The target was a bacterial protein containing a methyltransferase domain, and the sequence used may represent just one domain of it. The binding site was a surface of helices and neighbouring loops, with aromatic and aliphatic side chains flanked by charged ones.

Target sequence: MTTRYEAAYRTPGYYWGKLPSKTCFKVLELMPPGRPLRLLDIGCGEGRNAVFFAWNGYHVSAFDLSKTGVDKTRALAGEAGVEIDVFQADLVGYRLDEPYDILYASGVLQYIPPELREEVLGNYQAFTAPNGLNVLNVFVHKPFIPRAPDGEDTAHAWVSGELFTHYRDWKLELCSEEIMDCTSGGVPHQHAIDRMIARKVA

Starting design, a 71-residue minibinder: HMTKKEFKAQARKYYDTFVANASEVLDKIERDLDILTDEQLAVLLQSIKTYEFAFNLQIKILKKEYKESQQ

The two are predicted to dock like this:
């Protein structure tokens, strides 16, 4: 009955054809992989950024809560001819137990309950190698931006600037706040986003 | 069902995006030309290669979608 509508699937070229984020290119500039630097993509989704990093010579591990995301990341890596260590995990409960040169998390930290933020970020910080990067962004609350239609980005919205305060002892290579348009959930809306690239000096 | 015309139109959008992004890298090279080291230049050139890789992958996947739409 609904086969044609469901078979029209999320424009596959859209998912596979999206470029990596501009932040990924900034990472390449700030920490080029002269050796195979270890990178963890936290909440990798369908793997676009992870494949970008792997193709550029980073040694990439990636995880997502969604089995579909993990499977699509593996498929994209195969199409691209790169290797990525992809696994299923929930970022809320997952804790790093080995060091990485770069931790990358985009669009996923809103799932961390506020009471766990210090513990999660403290774990990320502890398992970042000397001179390594934490590349993070968070949705932040603004009184002039309505809640997103799916509600997921506002369940645990961050306070504007809060992310940066966790990294005050690090070198902030990038520290910005912007408002971006989004169509997730099928309804146009906006997000306020704090973006950070922090370097562990020492 | 994707037509050949639709394939070409989408491929052109991917190509135009690659050109725009590569041009932005060239603009940065021009701005910093007097102070770029060889290593810094190599990183910027790698960015162009990455945009080309993304374009090639986009075309590969688009061709696969076209073929599947003919079945």
């Amino acid at each position: 009955m609904t086969t044609r509508y469901e078979a029209a699937y999320r424009t596959p070229g859209y998912y596979w054809g999206k470029l990596p984020s501009k932040t990924c290119f900034k990472v390449l500039e700030l920490m080029p992989p002269g050796r195979p630097l270890r990178l963890l993509d936290i909440g990798c989704g369908e793997g676009r950024n992870a494949v970008f990093f792997a193709w550029n010579g980073y040694h990439v591990s990636a995880f997502d809560l969604s089995k579909t995301g993990v499977d699509k990341t593996r498929a994209l890596a195969g199409e691209a001819g790169v290797e990525i260590d992809v696994f299923q995990a929930d970022l809320v409960g997952y804790r790093l137990d080995e060091p990485y040169d770069i931790l990358y998390a985009s669009g996923v930290l809103q799932y961390i309950p506020p009471e766990l933020r210090e513990e999660v970020l403290g774990n990320y910080q502890a398992f970042t190698a000397p001179n390594g990067l934490n590349v993070l962004n968070v949705f932040v609350h603004k009184p002039f931006i309505p809640r997103a239609p799916d509600g997921e980005d506002t369940a645990h919205a961050w306070v504007s600037g809060e992310l940066f305060t966790h990294y005050r002892d690090w070198k902030l290579e990038l520290c910005s706040e912007e408002i971006m348009d989004c169509t997730s959930g099928g309804v146009p809306h906006q997000h306020a986003i704090d973006r950070m690239i922090a370097r562990k000096v020492a | 069902h994707m037509t050949k015309k639709e394939f070409k139109a989408q491929a052109r959008k991917y190509y135009d995006t690659f050109v725009a992004n590569a041009s932005e890298v060239l603009d940065k090279i021009e701005r910093d030309l007097d102070i770029l080291t060889d290593e810094q230049l190599a990183v910027l050139l790698q960015s162009i290669k990455t945009y080309e890789f993304a374009f090639n992958l986009q075309i590969k996947i688009l061709k696969k979608e076209y073929k599947e739409s003919q079945q």

The binder initially made contact mostly through its second helix, which ran across the target's Phe25, Leu28, Trp55, Asn56, Glu79 and Ala80, while its first helix reached target Lys22. All structures and outcomes here were computed, and none was checked by experiment.

In the first step, S47I left the binder's predicted grip on the target about the same. Binder Ser47 had rested against target Phe25, and the larger, nonpolar isoleucine did likewise without finding another partner. Elsewhere, the hydrogen bond from binder Asn21 to target Lys22 disappeared. The starting design remained the running best.

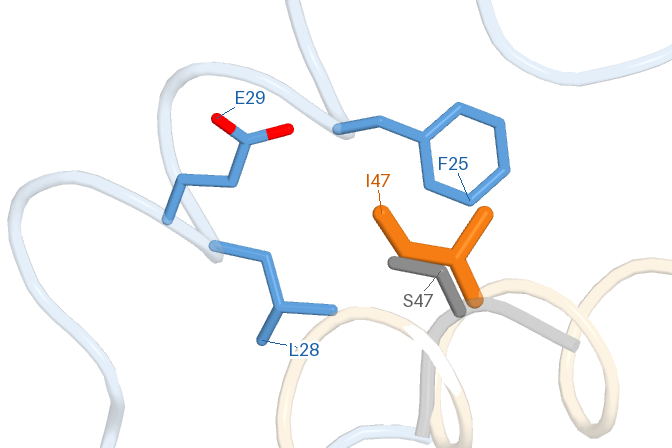
S47I beside target Phe25, Leu28 and Glu29, with the old side chain in gray, the new one in orange and target residues in blue. Each close-up shows one of several predicted models, with close polar atoms joined by dashes; the text follows the consensus of the predictions, so the two can differ.

F18Y+S47H+A54F was highly beneficial for predicted binding and became the running best. Binder Ala54 had only grazed target Leu19, whereas phenylalanine lay against Leu19, Pro20, Val51 and Phe52, a nonpolar patch well suited to a large ring. Binder His47 kept the contact with target Phe25, hydrogen-bonded to its backbone and reached Glu29. Binder position 18 had no lasting contact before or after. The binder's Thr50 also gained target Trp55, while its Val43 lost target Pro32. Filling the patch was a plausible source of the gain, but the three mutations came together and shared the credit.

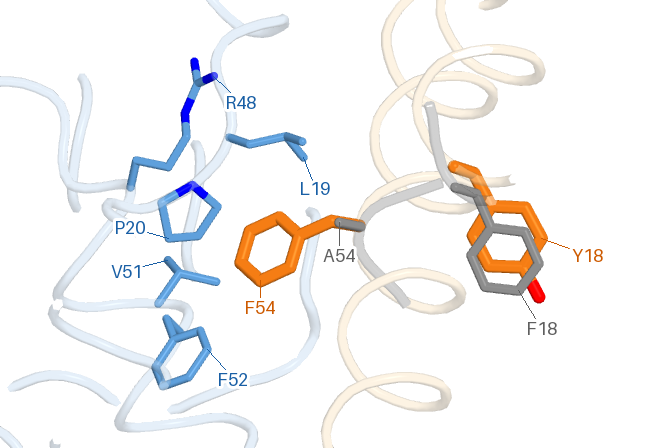
A54F and F18Y, with target Leu19, Pro20, Arg48, Val51 and Phe52.

Carrying F53L, the modelled complex appeared less stable than the running best. Binder Phe53, on the second helix, had touched target Val51, Trp55 and Ala80, and leucine retained only Trp55. Binder Phe54 picked up target Arg48, but the binder lost both His47's backbone hydrogen bond and Thr50's contact with target Trp55. Leucine was probably too small to span this surface, so phenylalanine stayed.

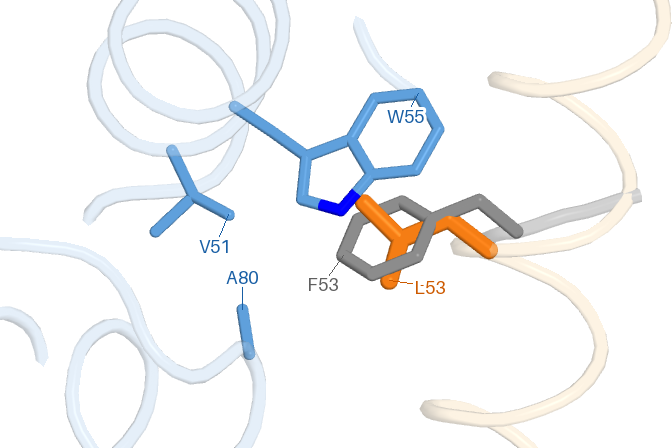
F53L with target Val51, Trp55 and Ala80.

F54Y made the binder bind far worse in the prediction. Tyrosine still met target Leu19, Pro20 and Phe52 and added hydrogen bonds to the backbone of Arg48 and Phe52, but it lost Val51. The same binder His47 and Thr50 contacts went as in the previous step. The hydroxyl may have been a poor fit in this nonpolar patch, displacing the ring at a cost its hydrogen bonds could not repay.

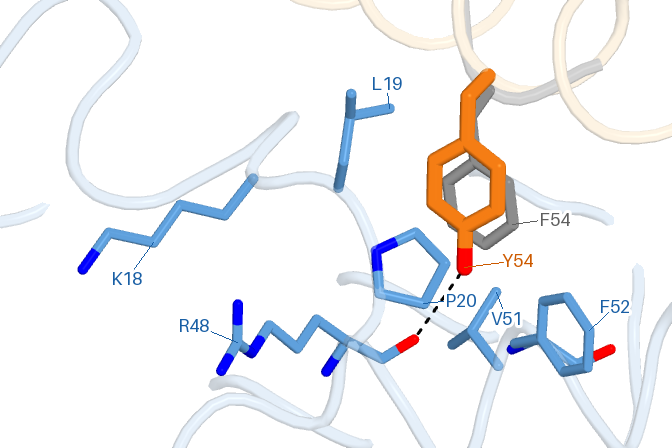
F54Y among target Leu19, Pro20, Arg48, Val51 and Phe52.

The H47K+T50V+S69L variant was predicted to bind worse and was dropped. At binder position 47, lysine stayed against target Phe25 and formed a salt bridge with Glu29, but gave up the backbone hydrogen bond. At binder position 50, valine kept threonine's packing against target Phe25, Phe52 and Trp55 but had no hydroxyl to bond with Asn56. Binder position 69 stayed clear of the target. Either lost hydrogen bond could have contributed.

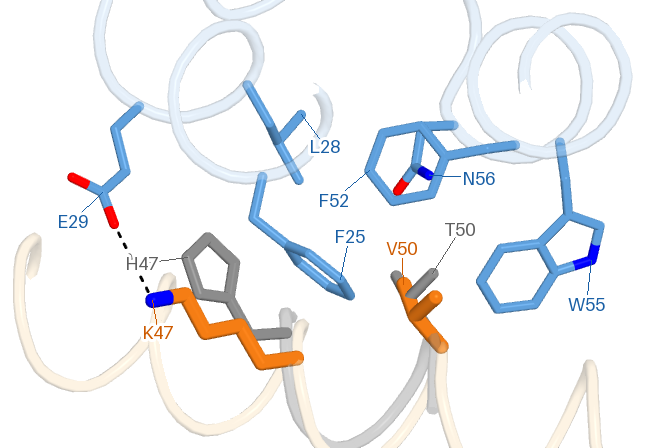
T50V and H47K with target Phe25, Glu29, Phe52, Trp55 and Asn56.

For Y14D, the model expected binding to hold. Tyr14, on the binder's first helix, had hydrogen-bonded to the backbone of target Gly13 and leaned on Gly17. The short, charged aspartate kept neither contact, which suggested that these loop interactions contributed little. The running best was unchanged.

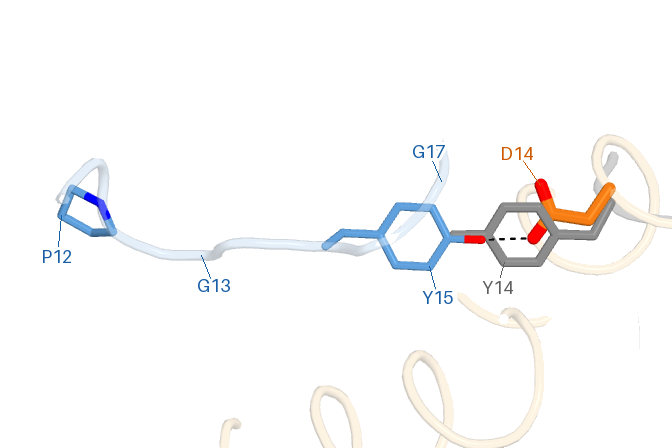
Y14D near target Pro12, Gly13, Tyr15 and Gly17.

Y14I rendered the binder no more or less sticky in the model. Isoleucine exchanged tyrosine's contacts with target Gly13 and Gly17 for packing against Trp16. With aromatic, acidic and aliphatic residues faring alike, the position seemed permissive, and tyrosine was retained.

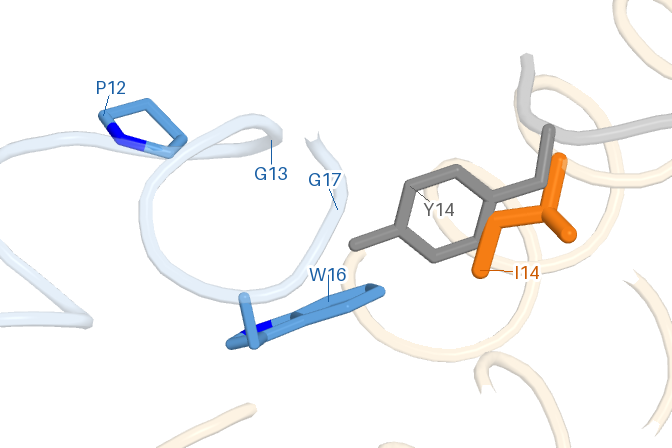
Y14I near target Gly13, Trp16 and Gly17.

E65D was inconsequential for predicted binding and was not adopted. Glu65, late in the binder's second helix, had made a hydrogen bond to the backbone of target Gly13. Aspartate, with the same charge but a shorter reach, made no lasting contact. Again, a link to this loop appeared dispensable.

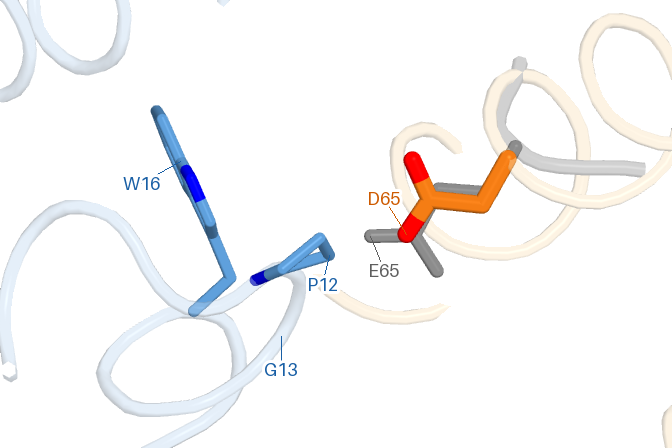
E65D near target Pro12, Gly13 and Trp16.

With F53K, the computed complex appeared far less stable than the running best. Binder Phe53 had covered target Val51, Trp55 and Ala80, but the lysine variant could not be placed on the target with confidence, so its contacts were unknown. A flexible, charged side chain was presumably a poorer match for that nonpolar surface than even leucine had been.

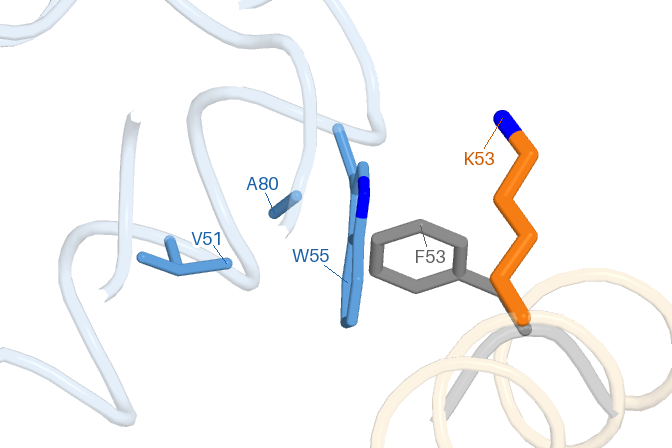
F53K with target Val51, Trp55 and Ala80.

E24P+F53V+L57Y made predicted binding far worse and also left no reliable binding arrangement. Binder Glu24 had formed a salt bridge with target Lys22, and proline removed that charge while putting a helix breaker into the first helix. Valine shrank binder Phe53, and tyrosine added bulk where binder Leu57 had met target Glu79 and Ala80. Any of these could have done harm, although the earlier results at position 53 made valine a likely contributor.

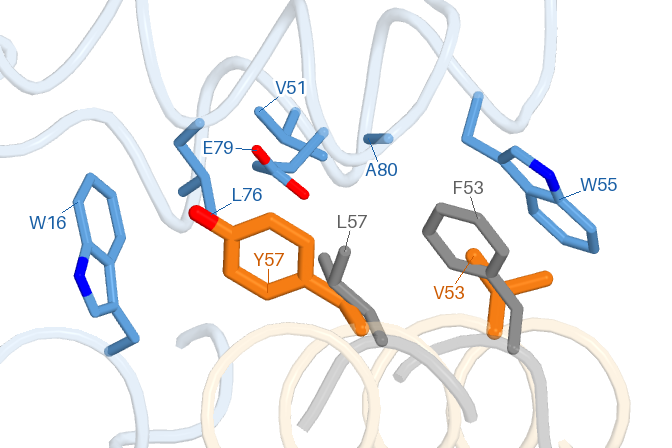
L57Y and F53V, laid onto the earlier design's pose, with target Val51, Trp55, Leu76, Glu79 and Ala80.

The L44K variant was a keeper, predicted to bind better, and became the running best. Leu44, on the binder's second helix, had only brushed target Glu29, and lysine formed a salt bridge with it. Giving that acidic side chain a positive partner in place of a nonpolar neighbour probably explained the gain.

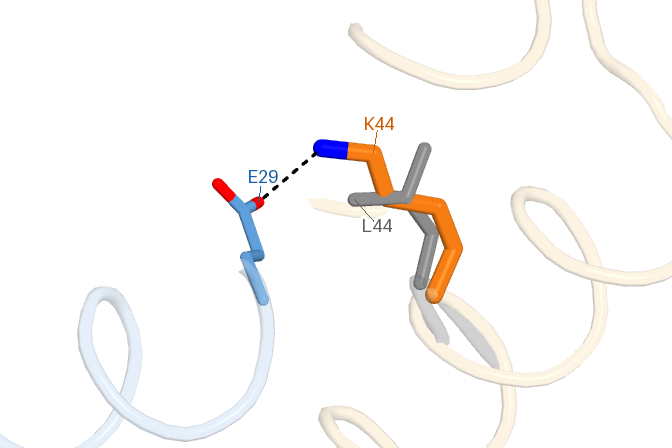
L44K beside target Glu29.

With Q10E, binding was expected to stay level. Neither glutamine nor glutamate at this position in the binder's first helix held a contact with the target, so the new charge had no evident partner. Binder Tyr14 slipped off target Gly17 at no apparent cost. The mutation was not kept.

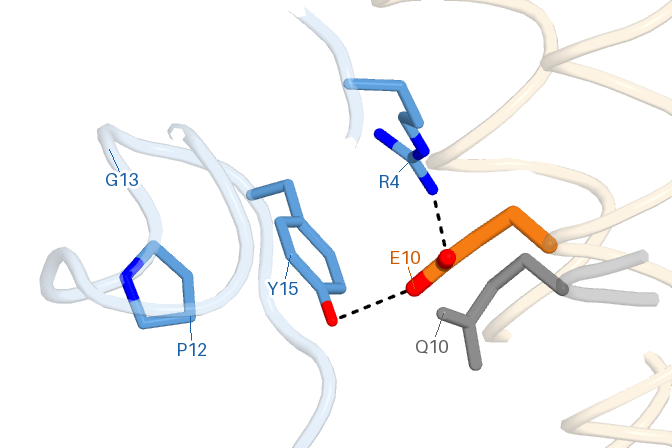
Q10E with target Arg4, Pro12, Gly13 and Tyr15.

H47F left the binder about as sticky as the running best in the prediction. Phenylalanine still lay against target Phe25 and gained Leu28, but lost histidine's backbone hydrogen bond and its contact with Glu29. The new packing may have offset those losses, or that hydrogen bond may have mattered little. Histidine stayed.

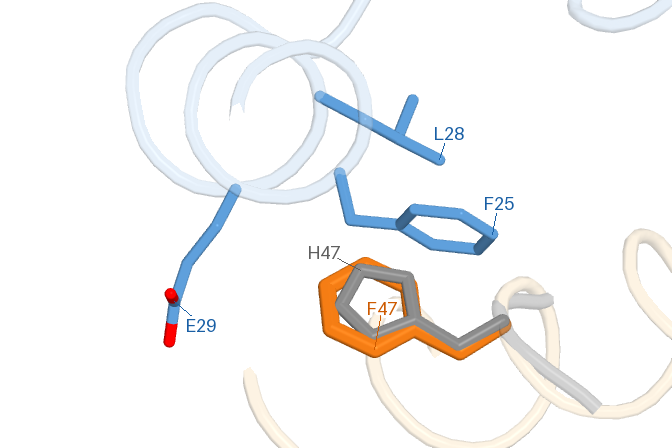
H47F with target Phe25, Leu28 and Glu29.

For modelled binding, T50W was very harmful. Binder Thr50 had nestled among target Phe25, Phe52 and Trp55 while hydrogen-bonding to Asn56. Tryptophan kept the aromatic neighbours and reached Pro20, but lost the bond to Asn56. Binder Phe54 also lost target Pro20 and Val51, and binder Tyr14 lost target Gly17. The bulky ring probably crowded Phe54 out of part of its patch.

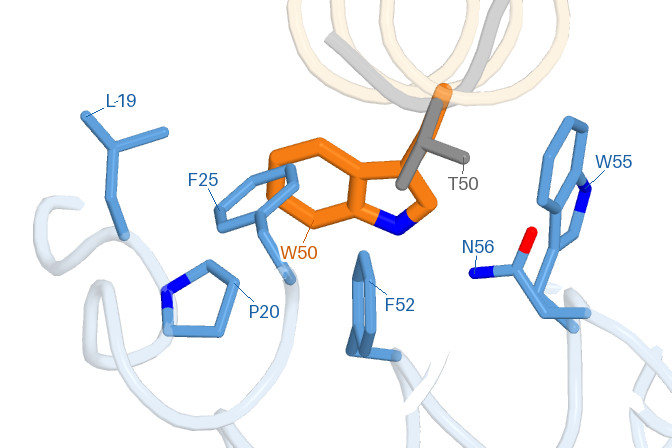
T50W among target Pro20, Phe25, Phe52, Trp55 and Asn56.

Carrying L57K, the predicted complex looked far less stable than the running best. Binder Leu57 had fitted against target Leu76, Glu79 and Ala80, and with lysine the model settled on no trustworthy placement. Despite the nearby glutamate, this spot seemed to need nonpolar packing more than a complementary charge.

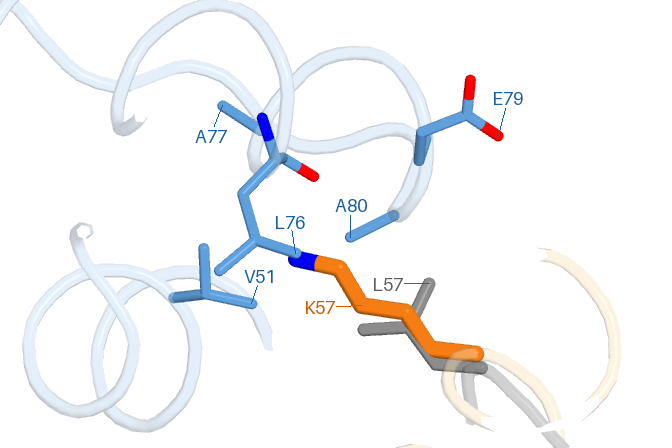
L57K, laid onto the earlier design's pose, with target Val51, Leu76, Glu79 and Ala80.

T50L+K64Y+E65Q made the binder bind far worse in the model, again with no dependable picture of the complex. Leucine removed the hydroxyl with which binder Thr50 had bonded to target Asn56, and tyrosine removed the charge behind binder Lys64's salt bridge to target Glu79. Glutamine neutralized binder Glu65, which by then lay against target Trp16. The effects could not be separated, though every variant lacking Thr50 had fared worse.

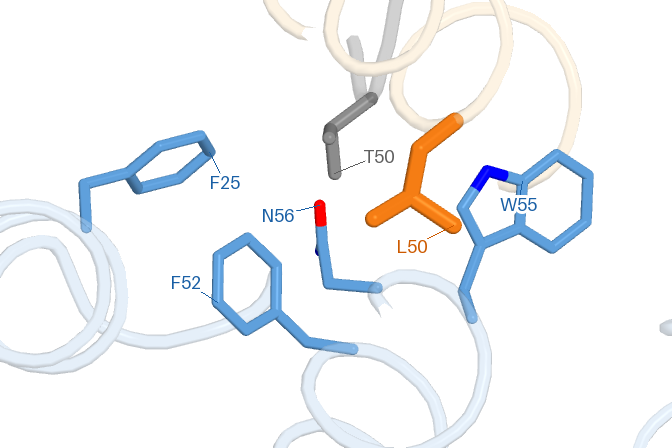
T50L with target Phe25, Phe52, Trp55 and Asn56.

The L33F variant bound better in the prediction and was kept as the running best. Position 33 lay in the loop between the binder's helices, and neither leucine nor phenylalanine made a lasting contact with the target. The contacts did not explain the gain, though an effect on the binder's own fold was possible.

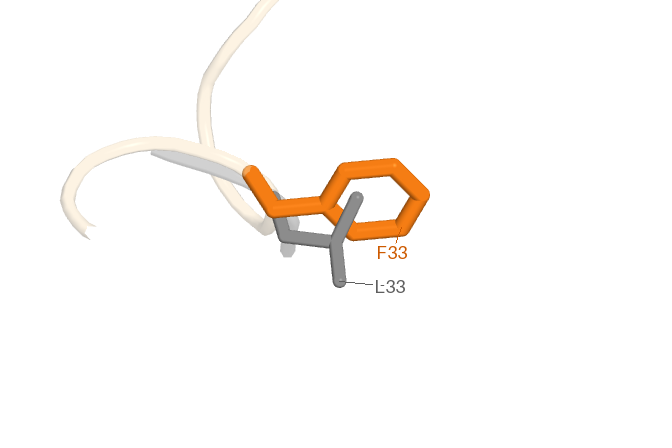
L33F, with no target residue close enough to be drawn.

For F53L+K60E+L62I, the model expected binding to fall, and the mutations were discarded. At binder position 53, leucine kept target Trp55 but lost Ala80. Binder Lys60 had formed a salt bridge and a backbone hydrogen bond with target Glu79, and the like-charged glutamate made neither. Binder position 62 had no lasting contact in either form. The binder's Lys49 gained target Trp55 as its Thr50 lost it, and its Phe54 reached target Arg48. Since F53L had been unfavourable alone, the cost of the charge reversal remained uncertain.

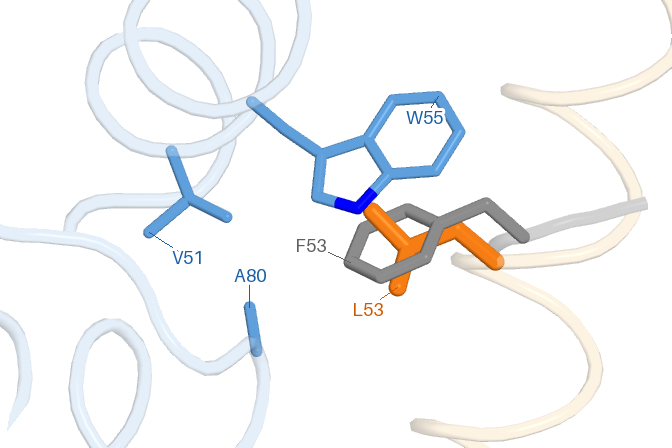
F53L with target Val51, Trp55 and Ala80.

The best design overall carried F18Y+L33F+L44K+S47H+A54F. It was predicted to bind far better than the starting design, and its interface was modelled with confidence.

Final design: HMTKKEFKAQARKYYDTYVANASEVLDKIERDFDILTDEQLAVKLQHIKTYEFFFNLQIKILKKEYKESQQ

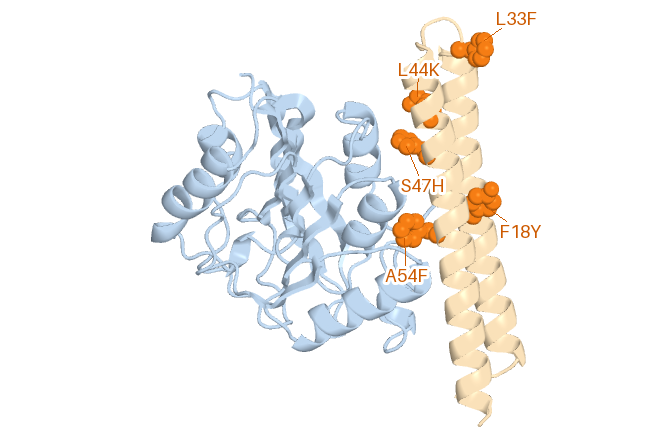
The final complex, with the target in pale blue, the binder in pale orange and the side chains that differ from the start as orange spheres.

The predictions favored an interface carried by binder positions 50, 53, 54 and 57 on the second helix. Position 50 did best as a small threonine, packed among the target's aromatic rings and hydrogen-bonded to Asn56. Position 53 favored phenylalanine against target Trp55 and Ala80, position 54 phenylalanine against target Leu19, Pro20, Val51 and Phe52, and position 57 leucine against target Leu76 and Ala80.

Around that core, the predictions favored lysine at binder position 44, facing target Glu29. The binder's Lys60 and Lys64 paired with target Glu79 and its Glu24 with target Lys22, although none was tested alone. Binder position 47 accepted histidine or phenylalanine, and positions 10, 14 and 65 tolerated the mutations tried singly. The changes to avoid, by these predictions, were lysine at binder position 53 or 57, a smaller side chain at 53, a ring hydroxyl at 54, and extra bulk at 50.